Binder, starting design (a 64-residue minibinder): QNEFESEKDERLYIFFKKFLKIALEIFKELGLDEDDILYFLEFMAEILTSEEFIIFLQAYDDIQ
Target, the HEPN domain-containing protein from Candidatus Hakubella thermalkaliphila (possibly just one domain of it): MKYEKEIKIIREKARENLASAELLLNEGFYDSAVSRAYYAMFYMAEAILLTKELTFSKHSAVIAAFGHHFAKANVLPKELHQHLREAFEKRQKGDYEFLIKIDQAEATDILEKAKKFFEKTEEYLLGEGYDVSDR

Modelled complex:
Amino acid sequence: MKYEKEIKIIREKARENLASAELLLNEGFYDSAVSRAYYAMFYMAEAILLTKELTFSKHSAVIAAFGHHFAKANVLPKELHQHLREAFEKRQKGDYEFLIKIDQAEATDILEKAKKFFEKTEEYLLGEGYDVSDR
Amino acid sequence: QNEFESEKDERLYIFFKKFLKIALEIFKELGLDEDDILYFLEFMAEILTSEEFIIFLQAYDDIQ
């Protein structure tokens, strides 16, 4: 499969970010947990776009391309695009230290969305024949 | 794809690049951030065809 090695490496980065997000959430570092959850989703979006031979340098281009090629086309559930966008926005707002703080409920919500995002995008990759996990 | 569609694509890319250079400068002057730009890109995805939107995104991504 074209780009299979790259997709496999990116999927592993996403998995590591997802695991980090859970550890950070459990330790009460909610801004950091959301940041890691966002990157888990972002890396899976990059990986799945590689199946279309598409790469972009800007985060917003990746997010918009994912929405167009996979959500709008009904290849994946539309809420995945919405969840990725929400995580992107919350990650940015978390940088506003004293006015906007991410609490446990928000971080937990984003982490659950990131787990679903990873799961559904990995299922798509496996269904298309990409070797991203052994049985 | 035929040659006519390739020529149309080139004209669209040039137009989109010029348009985006102006739009992004205005967004910067208004203090809009990456979240606002993402909303704009998503809006364009709703009104452009799939082929047009790919060209639009490429033009956007190519701008420094």

No lab measurements went into any of this: the structures and the binding outcomes are all computed predictions.

The site on the target is a groove-like mix of greasy and charged surface. Its helices supply S60, A61, I63, A64, A65, H68, H69, K72, H81, R85, F88 and E89, and a loop supplies F56, S57 and K58. The starting binder met it with two helices. On helix 2, L38 and L41 covered the greasy stretch around target I63 and A64, E42 formed a salt bridge with target R85, and D35 sat against target E89. On helix 3, F53, I54, L57 and Y60 added more contact, while D61 hydrogen-bonded with target S57 and K58. Each round below was built on the baseline, meaning the best design so far.

Round 1 combined D35E, E42D, Y60A and D61G. In this variant, the bond with the target was predicted to be far weaker than in the baseline. Before the edits, E42 held target H81 and R85, Y60 lay against K58 and A61, and D61 hydrogen-bonded with S57 and K58. The model couldn't place the variant reliably, so there are no new contacts to read. Y60A and D61G both removed side chains that had been making contacts, which may have contributed, but the four edits can't be separated. The baseline stayed put.

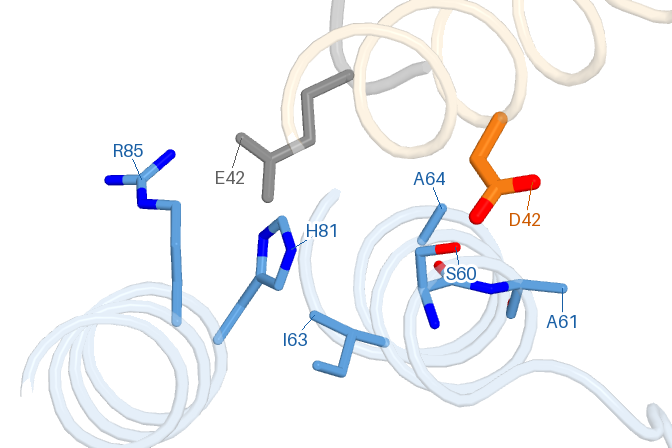
E42D from round 1, laid onto the earlier design's pose, with the old side chain in gray, the new one in orange and target residues including H81 and R85 in blue. Here and below, any dashes link polar atoms that lie close in one sampled model; the text goes by what most predictions agree on, which may be fewer bonds.

Round 2 was a single edit on helix 2, I37S. The model suggested that it left affinity for the target much lower than before. I37 had no steady contact with the target, so the interface doesn't explain the drop. One possible reading is that a greasy residue there supported the binder's own fold, and polar serine did that less well. The edit was dropped.

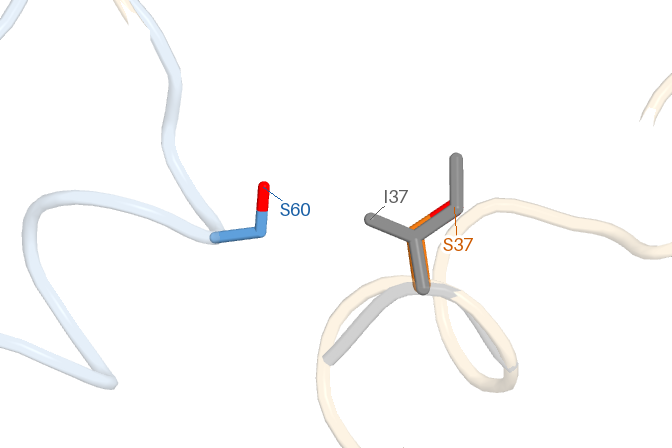
I37S laid onto the earlier design's pose, with target residue S60.

Round 3 tried A45Y, also on helix 2. Taken on its own, A45Y appeared to disfavor binding strongly, according to the prediction. The old alanine offered only its backbone, which hydrogen-bonded with target K72. No trustworthy pose came out for the tyrosine version. Tyrosine is far larger than alanine, so crowding is a fair guess. A45 stayed.

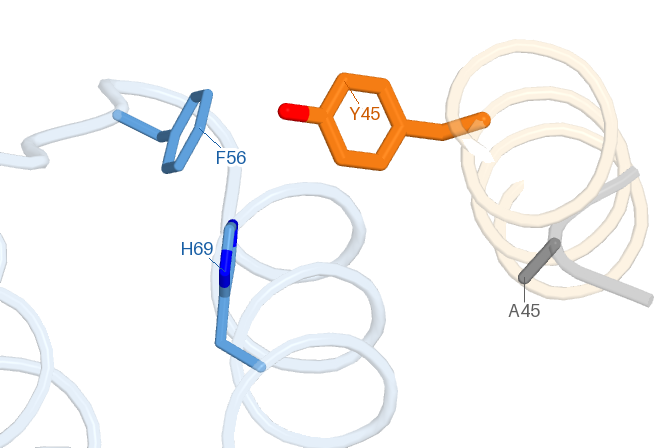
A45Y laid onto the earlier design's pose, with target residues F56 and H69.

Round 4 was D35Y, near the start of helix 2. This variant's predicted affinity rose far above the baseline's. D35 had touched only target E89, which carries the same negative charge. Y35 lay against both R85 and E89, while L38 lost its contact with R85 and F53 lost its contact with A64. The likely gain was swapping a repelled acid for a broad, uncharged aromatic ring. Y35 went into the baseline.

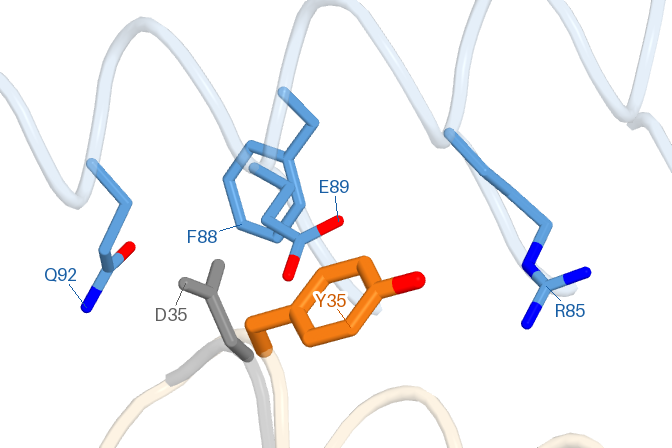
D35Y, with target residues R85, F88, E89 and Q92.

Round 5 put a proline into helix 2 with L38P. The binder bearing it was predicted to underperform the baseline by a wide margin. L38 had been in contact with target S60, I63, A64 and F88, and the variant had no dependable pose. Proline tends to disrupt a helix, which probably mattered here along with the lost leucine. L38 was kept.

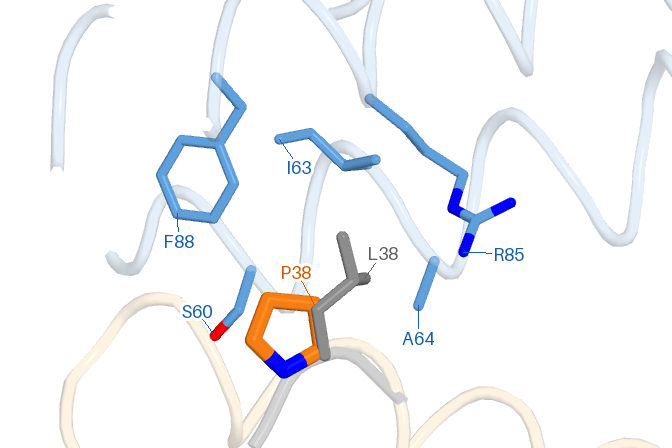
L38P laid onto the earlier design's pose, with target residues S60, I63, A64, R85 and F88.

Round 6 made four edits at once: E34V, Y35M, A45E and Y60I. For this binder, the set was predicted to hinder binding badly. This time the contacts were visible. V34 touched F88 and Q92, M35 touched F88 and E89, and E45 picked up a hydrogen bond with target H68. On the other side of the ledger, I60 kept only a faint contact with K58, where Y60 had also reached A61 and hydrogen-bonded with S60. Losing that polar aromatic side chain may have hurt, but nothing here isolates it. None of the four was carried forward.

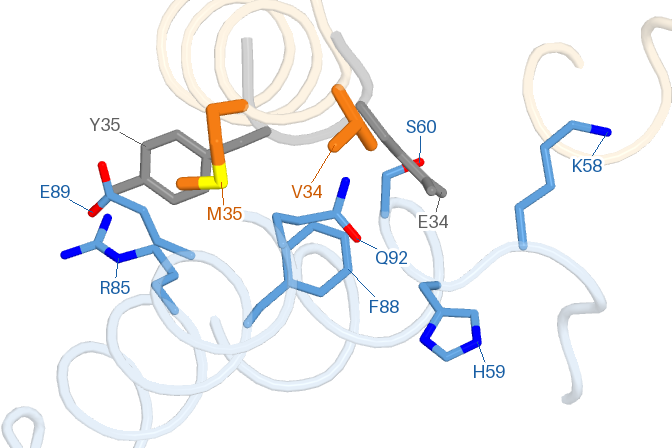
Y35M and E34V from round 6, with target residues including S60, R85, F88 and E89.

Round 7 went back to position 38 with L38A. In the L38A variant, the bond with the target was predicted to be far weaker than in the baseline. The same four contacts were at stake (S60, I63, A64 and F88), and again no pose could be trusted. Alanine is greasy but short, so it probably couldn't fill the space leucine did. L38 remained.

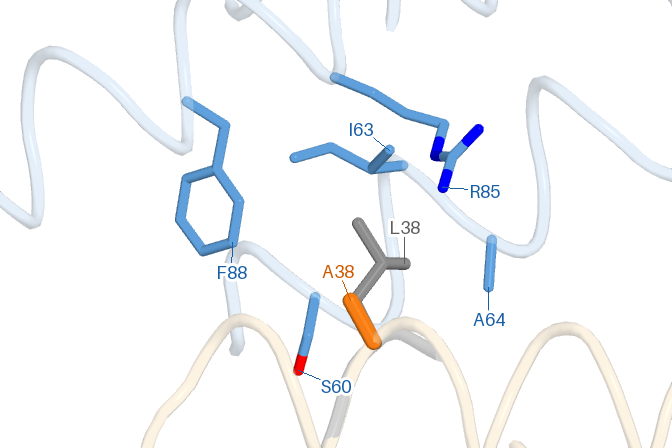
L38A laid onto the earlier design's pose, with target residues S60, I63, A64, R85 and F88.

Round 8 was D62P, toward the end of helix 3. The model suggested that D62P left affinity for the target much lower than before. D62 had no steady contact with the target, so no lost contact accounts for this. Proline's habit of breaking helices is the plainest guess. The baseline was unchanged.

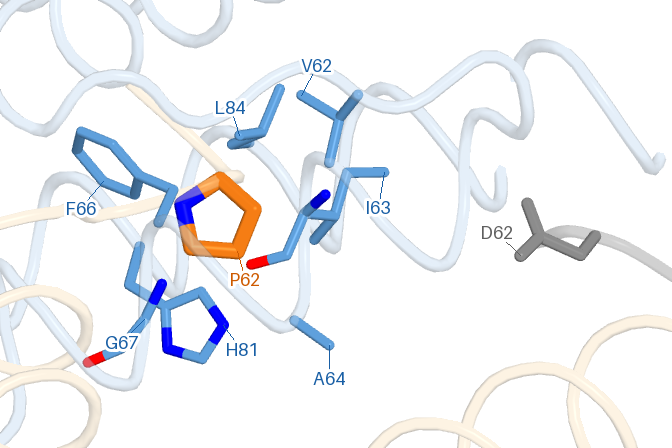
D62P laid onto the earlier design's pose, with target residues including I63, A64, H81 and L84.

Round 9 swapped a charged residue for a greasy one, E42I. Taken on its own, E42I appeared to be roughly binding-neutral in the prediction. That's interesting, because E42 had a salt bridge with target R85 and a hydrogen bond with H81, and I42 only touched H81. Elsewhere, D33 gained a salt bridge with K93 and L38 reached R85, while the backbones of D61 and I63 lost hydrogen bonds with K58. The gains may have offset the losses. With no clear advantage, E42 stayed.

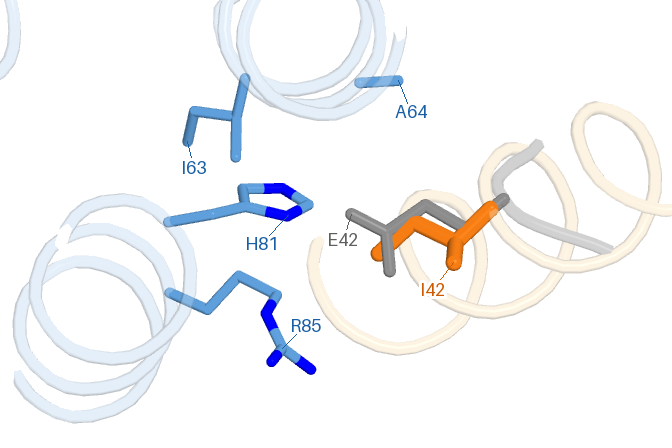
E42I, with target residues I63, A64, H81 and R85.

Round 10 tested L41N in the middle of helix 2. This variant's affinity was predicted to sink far below the baseline's. L41 had rested against target S60 and A64, and the asparagine version gave no usable pose. Asparagine is polar, which probably suited that greasy contact poorly. L41 was retained.

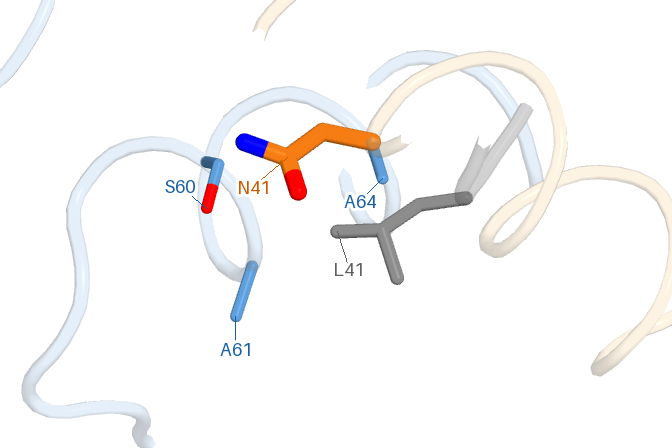
L41N laid onto the earlier design's pose, with target residues S60, A61 and A64.

Round 11 was D61Y on helix 3. The binder bearing D61Y was predicted to underperform the baseline by a lot. D61's side chain had hydrogen-bonded with S57 and with the backbone of S57 and K58 on the target loop. The variant's pose wasn't reliable enough to show what replaced that. Tyrosine is much bulkier and lacks the compact acid group, so it probably couldn't keep the same bonds. D61 stayed.

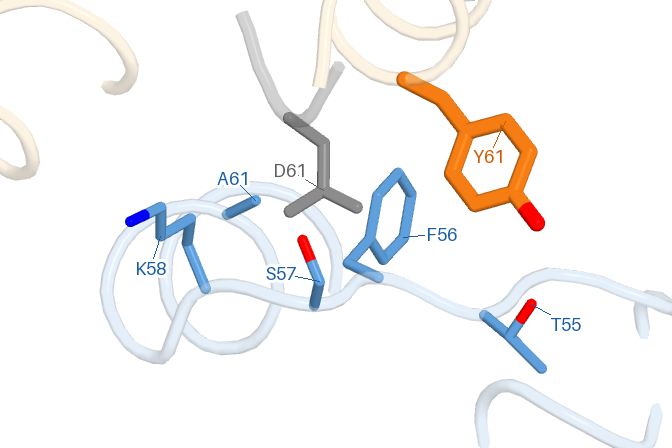
D61Y, with target residues T55, F56, S57, K58 and A61.

Round 12 grouped I37N, E42D, A45K and E46L, all on helix 2. For this binder, the combination was predicted to hinder binding severely. In the baseline, E46 formed a salt bridge with target K72, and E42 formed one with R85. No firm pose emerged for the variant. A45K brought a positive charge near K72, which is also positive, so repulsion may have played a part, though the round can't single out any edit. All four were dropped.

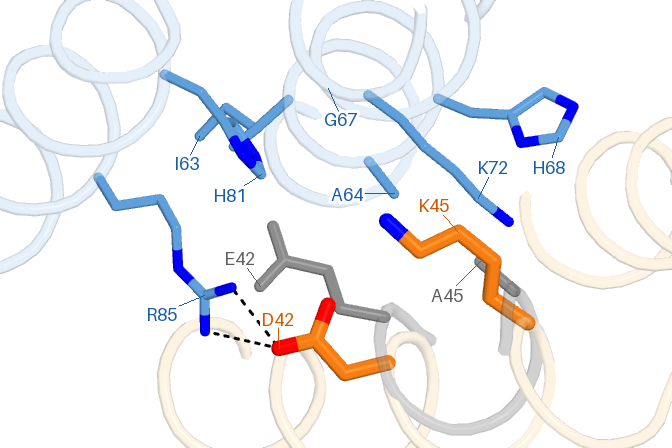
E42D and A45K from round 12, with target residues including H68, K72, H81 and R85.

Round 13 combined E34Q, L38R, F53W and I63R. In this variant, the bond with the target was predicted to be far weaker than in the baseline. Those positions had covered F88 (E34), the S60, I63, A64 and F88 patch (L38) and H68 (F53), plus a backbone hydrogen bond from I63 to K58. The model had no confidence in where the variant sat. L38R put a charge where a greasy side chain had been, a plausible problem, but not one this round isolates. The baseline held.

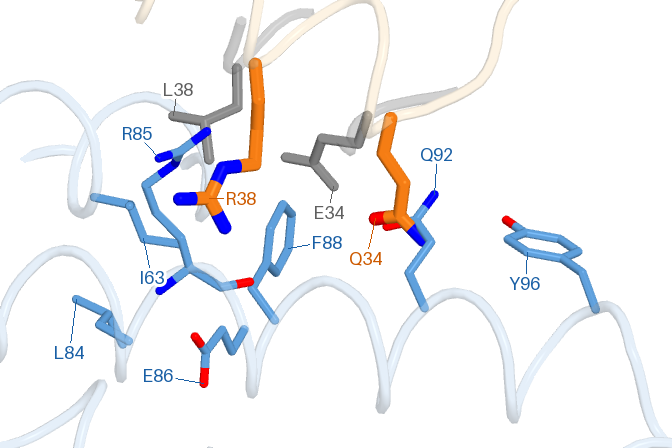
L38R and E34Q from round 13, laid onto the earlier design's pose, with target residues including I63, R85, F88 and Q92.

Round 14 returned to position 45 with A45D. The model suggested that A45D left affinity for the target much higher than before. The backbone hydrogen bond with K72 survived, and the new side chain added a salt bridge with K72 and a hydrogen bond with H68. L57 also gained contact with A64, and D61 with A61. A negative charge facing a positive lysine is the natural explanation. D45 joined Y35 in the baseline.

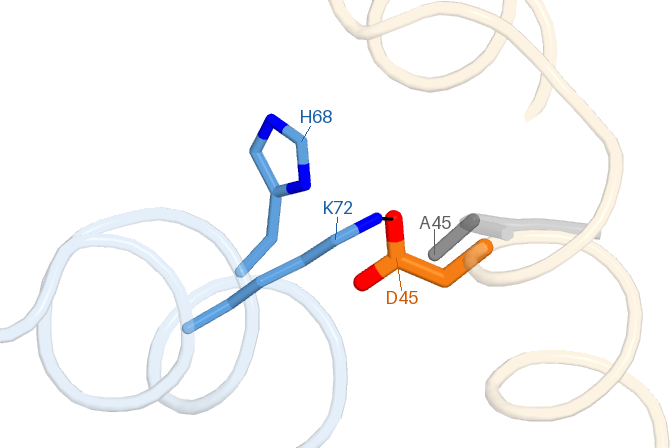
A45D, with target residues H68 and K72.

Round 15 changed Y35D, L38M, F53Y and L57Y together. Taken as a set, they appeared to disfavor binding strongly in the prediction. D35 was back beside E89, like charge near like charge, and no longer touched R85 or F88. M38 kept S60, I63 and F88 but lost A64. Y53 still met H68, and Y57 gained a hydrogen bond with H69 while losing A61 and A64. The D35–E89 clash of charges may be part of it, but the blame can't be divided. Nothing was carried forward.

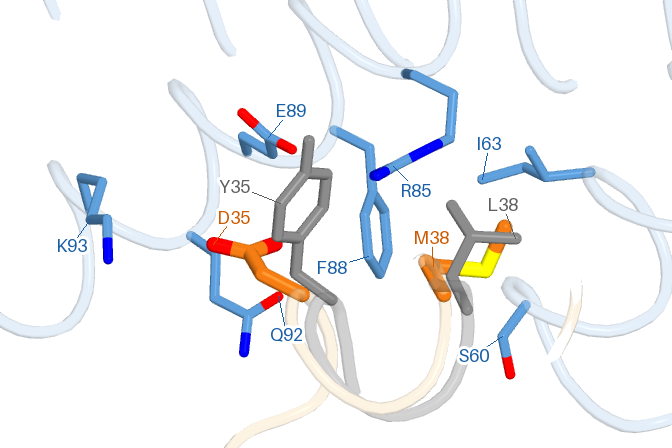
L38M and Y35D from round 15, with target residues including S60, I63, R85, F88 and E89.

Round 16 tried L41S. This variant's affinity was predicted to sink far below the baseline's. The contacts at risk were again target S60 and A64, and again the pose was unreliable. Serine is small and polar, so it probably made a poor stand-in for leucine. L41 stayed.

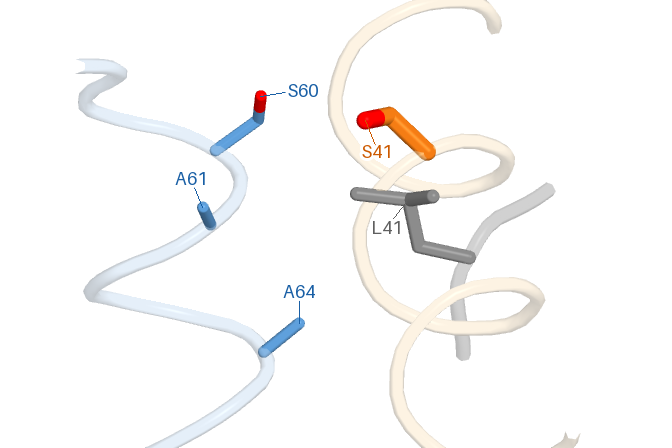
L41S laid onto the earlier design's pose, with target residues S60, A61 and A64.

Round 17 combined D33N, E46G, Q58H and D61N. The binder bearing all four was predicted to outperform the baseline, a plain gain rather than a large one. H58 made a new contact with target F56, where Q58 had no steady contact. N61 kept its side-chain hydrogen bonds with S57 and with the backbone of S57 and K58, but lost its contact with A61 and its own backbone bond with K58. Positions 33 and 46 had only faint contacts before and after. The new aromatic contact between H58 and F56 may have helped, but the four edits were never split. All of them entered the baseline.

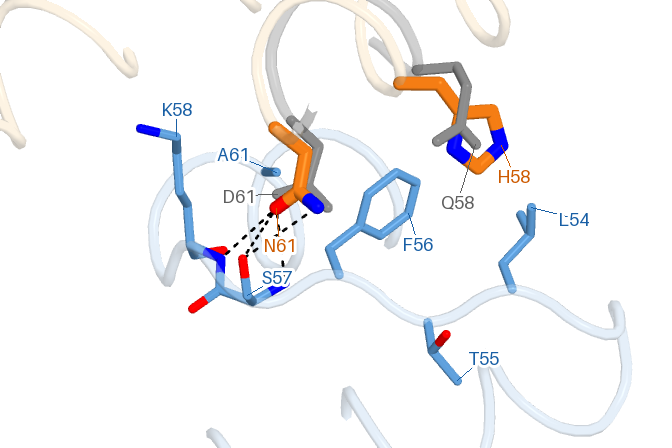
D61N and Q58H from round 17, with target residues including F56, S57, K58 and A61.

That made this the best design of the run, predicted to bind far better than the start. It carries D33N, D35Y, A45D, E46G, Q58H and D61N.

Final design: QNEFESEKDERLYIFFKKFLKIALEIFKELGLNEYDILYFLEFMDGILTSEEFIIFLHAYNDIQ

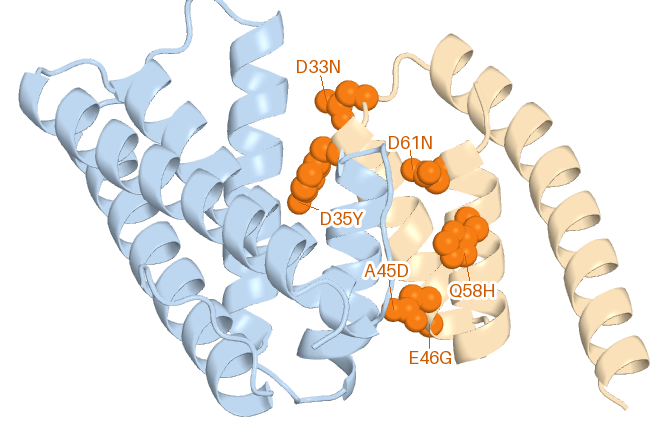
The whole final complex, with the target in pale blue, the binder in pale orange and the side chains that differ from the start as orange spheres.

So what does this target want from a binder? The predictions favor leucine at 38 and 41, against the greasy patch around S60, I63, A64 and F88. Alanine and proline at 38, and asparagine and serine at 41, each did far worse alone. Methionine and arginine at 38 only appeared in losing mixtures, so they're less settled.

At 35, the predictions favor tyrosine, between R85 and E89. Acids there sit next to E89's negative charge, though after the start they only came up alongside other edits, as did methionine. At 45, they favor aspartate, which pairs with K72 and H68. Tyrosine alone did far worse, while glutamate and lysine were never tested alone. At 61, a compact side chain that can hydrogen-bond with the S57–K58 loop looks best. Aspartate and asparagine both kept those bonds, and tyrosine was strongly disfavored.

Position 42 looks more forgiving, since glutamate and isoleucine came out about level. Histidine at 58 is promising but unproven on its own. F53, L57 and Y60 also make contacts, but they were only changed in groups, so keeping them is the cautious choice. Finally, the predictions advise against proline at 38 or 62, and against serine at 37. Two of those positions, 37 and 62, had no steady contact with the target when they were edited, a reminder that a residue can matter without touching the target.